Refining an antibody against an archaeal RNA polymerase

An arginine near the end of a helix marks this site, its long, positively charged side chain offering hydrogen bonds beside an acidic neighbour. It belongs to the target, a chain or domain from an archaeal DNA-directed RNA polymerase, and the binder is an antibody Fv. All structures and effects here are computed, and none has been confirmed by experiment.

Target sequence: MVKPKVEILEKTKTSINIKITDYKDITLWGALVDKLRDLNAKAIYREENPLLNNLEVFVEVQDGDAVDAIKSCAKALYLDVDNIENQVTKKLK

Starting design: VH: EVQLQQSGPELEKPGASVKISCKASGYTFTDYNMNWVKQSNGKSLEWIGNINPSDGSTSYNQKFKGRATLTVDKSSSTAYMQLKSLTSEDSAVYYCARLQLFADAKSYWGQGTTLTVSS VL: DIQMTQSPASLSASVGETVTITCRASKNIDIFLAWYQQKQGKSPQLLVYNADSLAEGVPSRFSGSGSGTQFSLKINSLQPEDFGSYYCQHAFNKPYTFGGGTKLEIK

Numbering is sequential along each chain rather than following an antibody scheme. Binder residues are marked heavy-chain or light-chain. Initially, the first two heavy-chain loops hydrogen-bond to target Arg37, the third lies against target Leu39, and the light chain covers the helix bearing target Lys75 and Leu79. Each trial edits the reference, meaning the best design so far.

Is the variant with heavy-chain Leu101Ile and Ala103Gly predicted to bind less well than the reference?

Result: No, comparable binding is predicted, and neither edit is carried forward. In the third heavy-chain loop, isoleucine packs against target Leu39 as leucine does. Glycine gives up alanine's contact with target Val61 but forms a backbone hydrogen bond with target Asp63, plausibly an even trade.

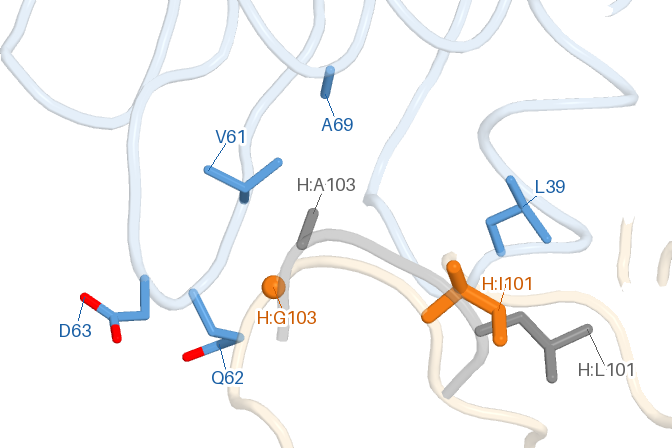
Heavy-chain Leu101Ile and Ala103Gly near target Leu39, Val61 and Asp63, with old side chains gray, new ones orange and target residues blue. Each close-up shows one of several predicted models, with close polar atoms joined by dashes; the description keeps to bonds found in a majority of the models.

Would heavy-chain Ser54Trp and Ala103Gly, with light-chain Phe92Leu, be a step backward?

Result: No, a predicted step forward, and all three enter the reference. Heavy-chain Ser54, in the second loop, only grazes target Arg37, and tryptophan finds no lasting partner. Heavy-chain Gly103 leaves target Val61 and brushes Asp63. In the third light-chain loop, leucine keeps phenylalanine's packing on target Ala76 and Leu79 but loses Asp80, while light-chain Asn28 now reaches target Leu79. These contacts do not explain the gain.

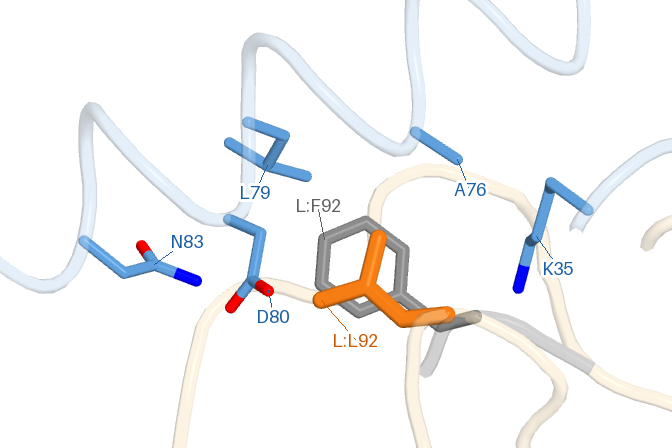
Light-chain Phe92Leu beside target Lys35, Ala76, Leu79 and Asp80.

What is the call on heavy-chain Leu99Asn and Gln100Tyr with light-chain Asp30Gln: keep, cut or indifferent?

Result: Indifferent; predicted binding is flat, and the reference stays. The two heavy-chain positions lose their faint contacts around target Asn40. Light-chain Asp30, in the first loop, forms a salt bridge with target Lys75 that neutral glutamine cannot. The antibody docks differently, with the glutamine hydrogen-bonding to target Asp38 and the Lys35 backbone, so this says little about the bridge's worth.

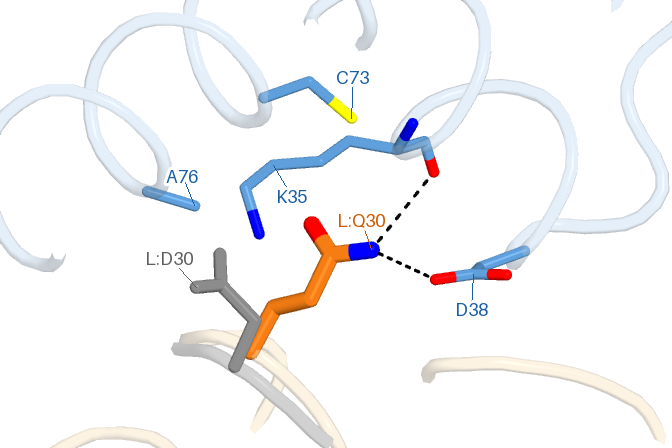
Light-chain Asp30Gln near target Lys35, Asp38 and Ala76, with the old binder laid onto the new pose.

Should heavy-chain Tyr32Thr with light-chain Ile29Arg be expected to bind less well than the reference?

Result: Yes, it is predicted to bind much less well, and both edits are dropped. Heavy-chain Tyr32 rests on target Asn40 and Gln62, and light-chain Ile29 skims target Leu79; neither replacement holds a contact. Heavy-chain Asp31 also loses its salt bridge to target Lys42, and heavy-chain Asn33 a hydrogen bond to target Arg37. The aromatic ring may brace its loop, though the arginine could also do harm.

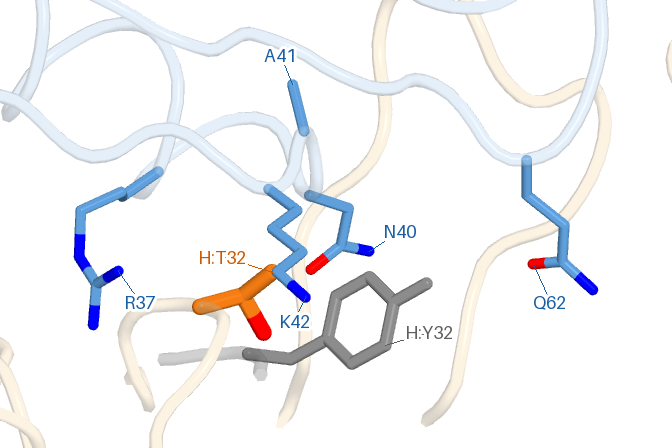
Heavy-chain Tyr32Thr beside target Asn40, Lys42 and Gln62.

Would light-chain Ala91Leu and Leu92Phe set the binder back?

Result: No, the model has it moving forward, and both join the reference. Both positions keep their backbone hydrogen bonds to target Lys35. Light-chain Leu91 reaches target Leu39, which alanine does not, and the restored phenylalanine regains target Asp80. Heavy-chain Asn33 adds hydrogen bonds to target Asp34 and the Arg37 backbone. Fuller hydrophobic packing probably helps, but the credit belongs to the pair.

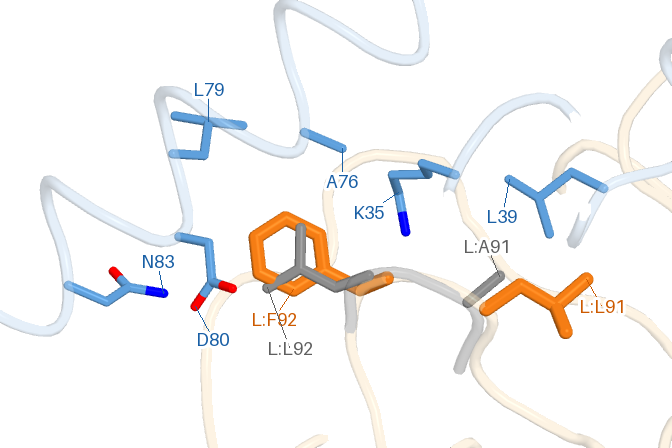
Light-chain Ala91Leu and Leu92Phe against target Lys35, Leu39, Leu79 and Asp80.

Keep, cut or indifferent on heavy-chain Gln100Met with light-chain Phe92Lys?

Result: Cut; predicted binding worsens. The antibody adopts another pose, in which methionine lacks glutamine's contact with target Asn40. Lysine abandons the phenylalanine's place on target Ala76, Leu79 and Asp80 and lies against Asp38 and Leu39. A charged group probably suits the original, partly hydrophobic patch less than phenylalanine or leucine does.

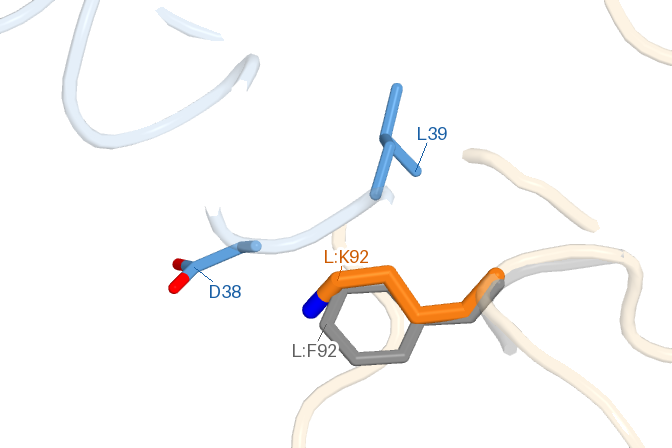
Light-chain Phe92Lys near target Asp38 and Leu39, with the old binder laid onto the new pose.

Would one anticipate a loss of predicted binding from heavy-chain Asn33Asp and Tyr108Ser?

Result: Yes, a large loss is predicted, and the reference stands. Heavy-chain Asn33 hydrogen-bonds to target Asp34, Arg37 and Asp38. Its amide can donate hydrogen bonds to those acids, whereas aspartate would be expected to repel them. The pose changes, leaving the new aspartate near another negative charge, target Asp63. Serine also forfeits the hydrogen bond from heavy-chain Tyr108 to target Gln62.

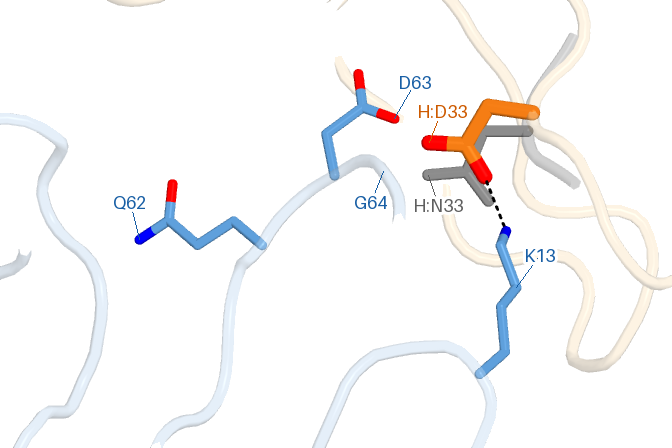
Heavy-chain Asn33Asp near target Gln62 and Asp63, with the old binder laid onto the new pose.

Would heavy-chain Leu101Ile with light-chain Ile31Glu be a step backward?

Result: No, the prediction is a step forward, and both are carried into the reference. Heavy-chain Ile101 keeps leucine's packing and backbone hydrogen bond with target Leu39. Light-chain position 31 has no stable contact before or after, and hydrogen bonds to the backbone of target Asp34 and to target Lys35 disappear elsewhere. The contacts leave this improvement unexplained.

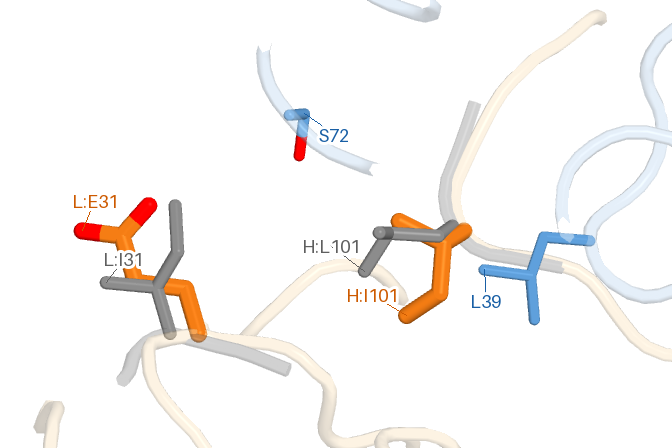
Heavy-chain Leu101Ile and light-chain Ile31Glu, with target Leu39 and Ser72.

What is the call on heavy-chain Gly103Tyr and Asp104Glu?

Result: Cut; predicted binding falls sharply. Tyrosine packs on target Asp63 and Gly64 where glycine makes only glancing contact, and glutamate stays on target Gln62 while adding a hydrogen bond to Asn40. However, the backbone hydrogen bonds of heavy-chain Asn33, Ile101 and Phe102 to target Arg37, Leu39 and Asn40, respectively, are lost. The larger side chains may push the loop out of its close fit.

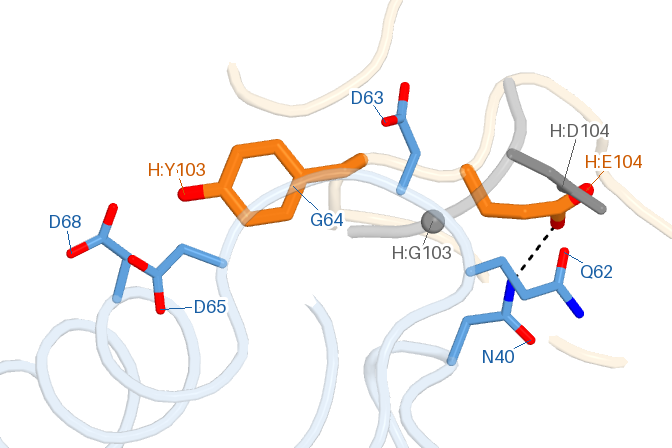
Heavy-chain Gly103Tyr and Asp104Glu beside target Asn40, Gln62, Asp63 and Gly64.

Would one expect light-chain Asp52Ala and Ser53Asn to weaken binding?

Result: No, similar binding is expected, so the reference is unchanged. These positions in the second light-chain loop make no steady contact with the target in either form, which probably explains why removing a charge and changing a polar group matter so little.

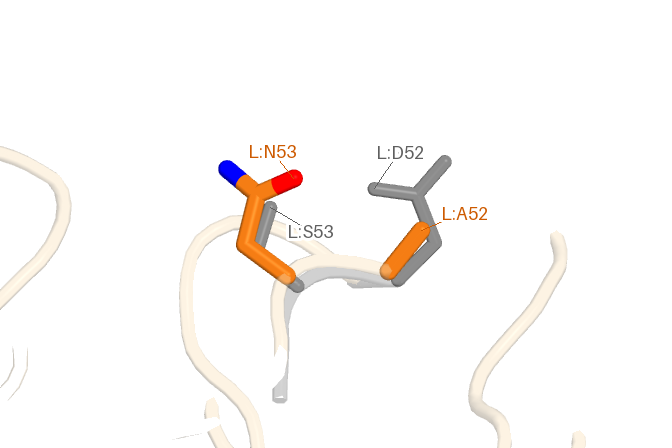
Light-chain Asp52Ala and Ser53Asn, with no target residue close enough to be drawn.

Would heavy-chain Asp31Leu and Phe102Tyr be a setback?

Result: Yes, modelled binding is far worse, and neither is kept. Leucine loses aspartate's salt bridge to target Lys42 and backbone hydrogen bond to Arg37, touching Gln62 instead. Heavy-chain Phe102 nestles among target Leu39, Ala69, Ser72 and Cys73. As the pose shifts, tyrosine leaves the last two, meets target Val61 and hydrogen-bonds to the Asp65 backbone. Its hydroxyl may fit this largely nonpolar pocket poorly, but the lost salt bridge could matter as much.

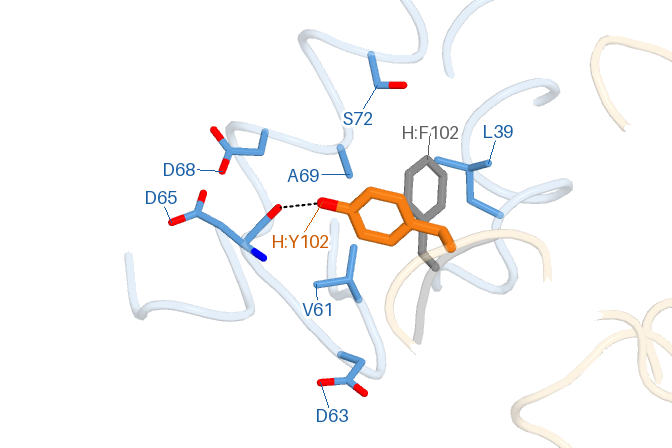
Heavy-chain Phe102Tyr among target Leu39, Val61, Asp65 and Ala69.

Keep, cut or indifferent on heavy-chain Thr30Asp and Phe102Ile?

Result: Cut; predicted binding is far poorer. In the reference, heavy-chain Thr30 hydrogen-bonds through its backbone to target Arg37, and heavy-chain Phe102 occupies the pocket beside target Leu39. The variant cannot be placed reliably, so its contacts are unknown. Branched isoleucine may be a poor substitute for a flat ring, although the added charge is not ruled out.

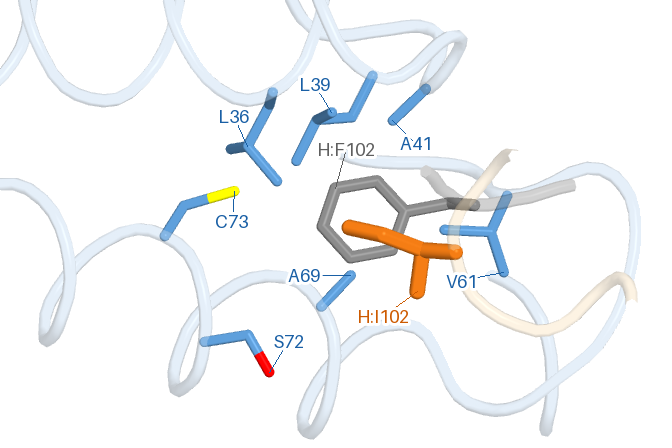
Heavy-chain Phe102Ile near target Leu39, Ala69, Ser72 and Cys73.

Would one anticipate poorer predicted binding from heavy-chain Asn33Glu and Asn50Asp?

Result: Yes, far poorer binding is predicted, and both are set aside. Each asparagine hydrogen-bonds to target Asp38, and heavy-chain Asn33 also engages target Asp34 and Arg37. No dependable pose emerges for the variant. Replacing these donors with acids probably creates repulsion that the target's arginine cannot offset.

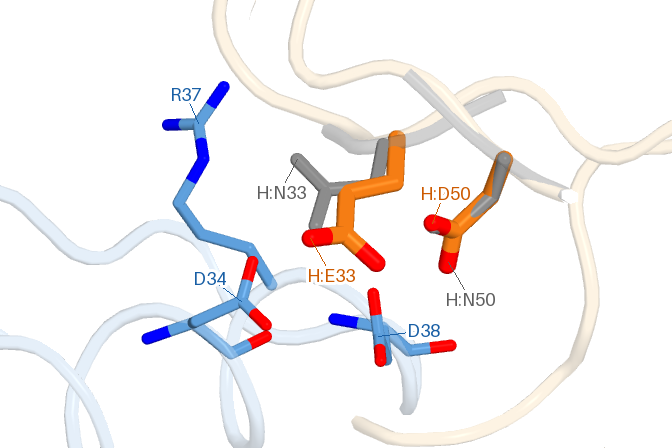
Heavy-chain Asn33Glu and Asn50Asp by target Asp34, Arg37 and Asp38, with the variant laid onto the earlier design's pose.

Would heavy-chain Gln100Ile and Phe102Met take the binder backward?

Result: Yes, a long way by the prediction, so the reference holds. Isoleucine touches target Asn40 as glutamine does. Methionine retains target Leu39 and Ala69 but loses phenylalanine's packing on Ser72 and Cys73 and its backbone hydrogen bonds to Leu39 and Asn40. As with the other replacements here, a pocket shaped for phenylalanine is a plausible reason, though this position never changes alone.

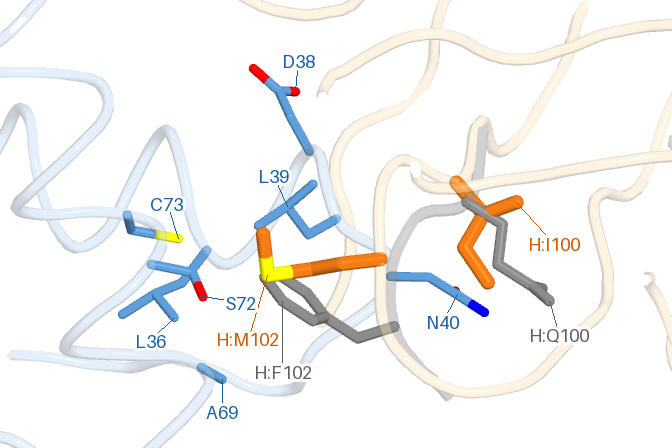
Heavy-chain Gln100Ile and Phe102Met near target Leu39, Asn40, Ala69 and Cys73.

What is the call on heavy-chain Leu99Arg and Ile101Val with light-chain Asp30Gln?

Result: Cut; computed binding drops steeply. Heavy-chain position 99 goes from faint contact to a backbone hydrogen bond with target Asn40, but neighbouring heavy-chain Phe102 loses its own. Valine still packs on target Leu39, without isoleucine's backbone hydrogen bond. The light-chain glutamine gives up the salt bridge to target Lys75, here without finding a new partner. Any of these losses may contribute.

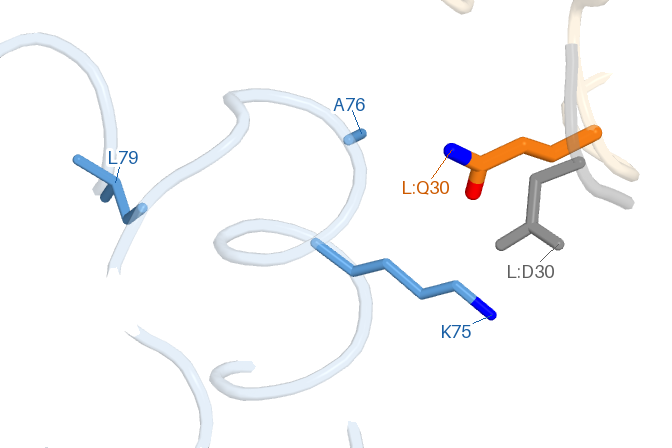
Light-chain Asp30Gln beside target Lys75, Ala76 and Leu79.

The best design overall is the reference from the eighth trial, predicted to bind far better than the start, with a confidently modelled interface. It carries heavy-chain Ser54Trp, Leu101Ile and Ala103Gly, and light-chain Ile31Glu and Ala91Leu. In this model, heavy-chain Trp54 packs on target Ile44.

Final design: VH: EVQLQQSGPELEKPGASVKISCKASGYTFTDYNMNWVKQSNGKSLEWIGNINPWDGSTSYNQKFKGRATLTVDKSSSTAYMQLKSLTSEDSAVYYCARLQIFGDAKSYWGQGTTLTVSS VL: DIQMTQSPASLSASVGETVTITCRASKNIDEFLAWYQQKQGKSPQLLVYNADSLAEGVPSRFSGSGSGTQFSLKINSLQPEDFGSYYCQHLFNKPYTFGGGTKLEIK

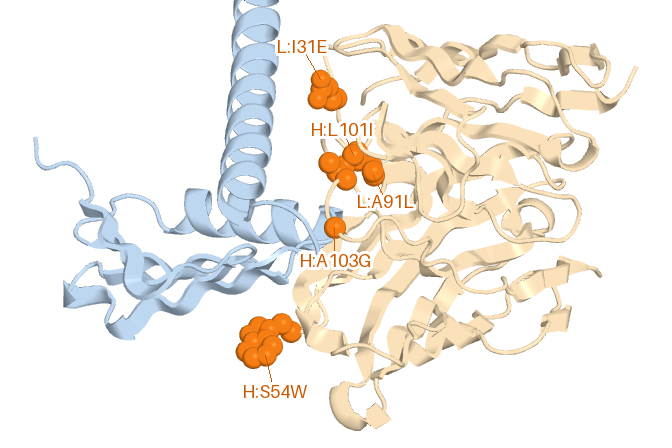
The whole final complex, target pale blue and binder pale orange, with side chains that differ from the start as orange spheres.

What does this target want from a binder? Since edits always come in groups, each preference is an inference. The predictions favor hydrophobic packing around target Leu39: phenylalanine at heavy-chain 102, isoleucine or leucine at heavy-chain 101, and leucine at light-chain 91. Phenylalanine or leucine at light-chain 92 suits target Ala76 and Leu79, and heavy-chain 103 does well when small.

Around target Asp34, Arg37 and Asp38, they favor neutral amides at heavy-chain 33 and 50, with tyrosine at heavy-chain 32 lying on target Asn40. The best design also retains salt bridges from heavy-chain Asp31 to target Lys42, light-chain Asp30 to target Lys75, and light-chain Lys94 to target Asp34 and Asp38. The predictions argue against acids facing those two aspartates, lysine at light-chain 92, replacing heavy-chain Phe102, and extra bulk that costs the third heavy-chain loop its backbone hydrogen bonds.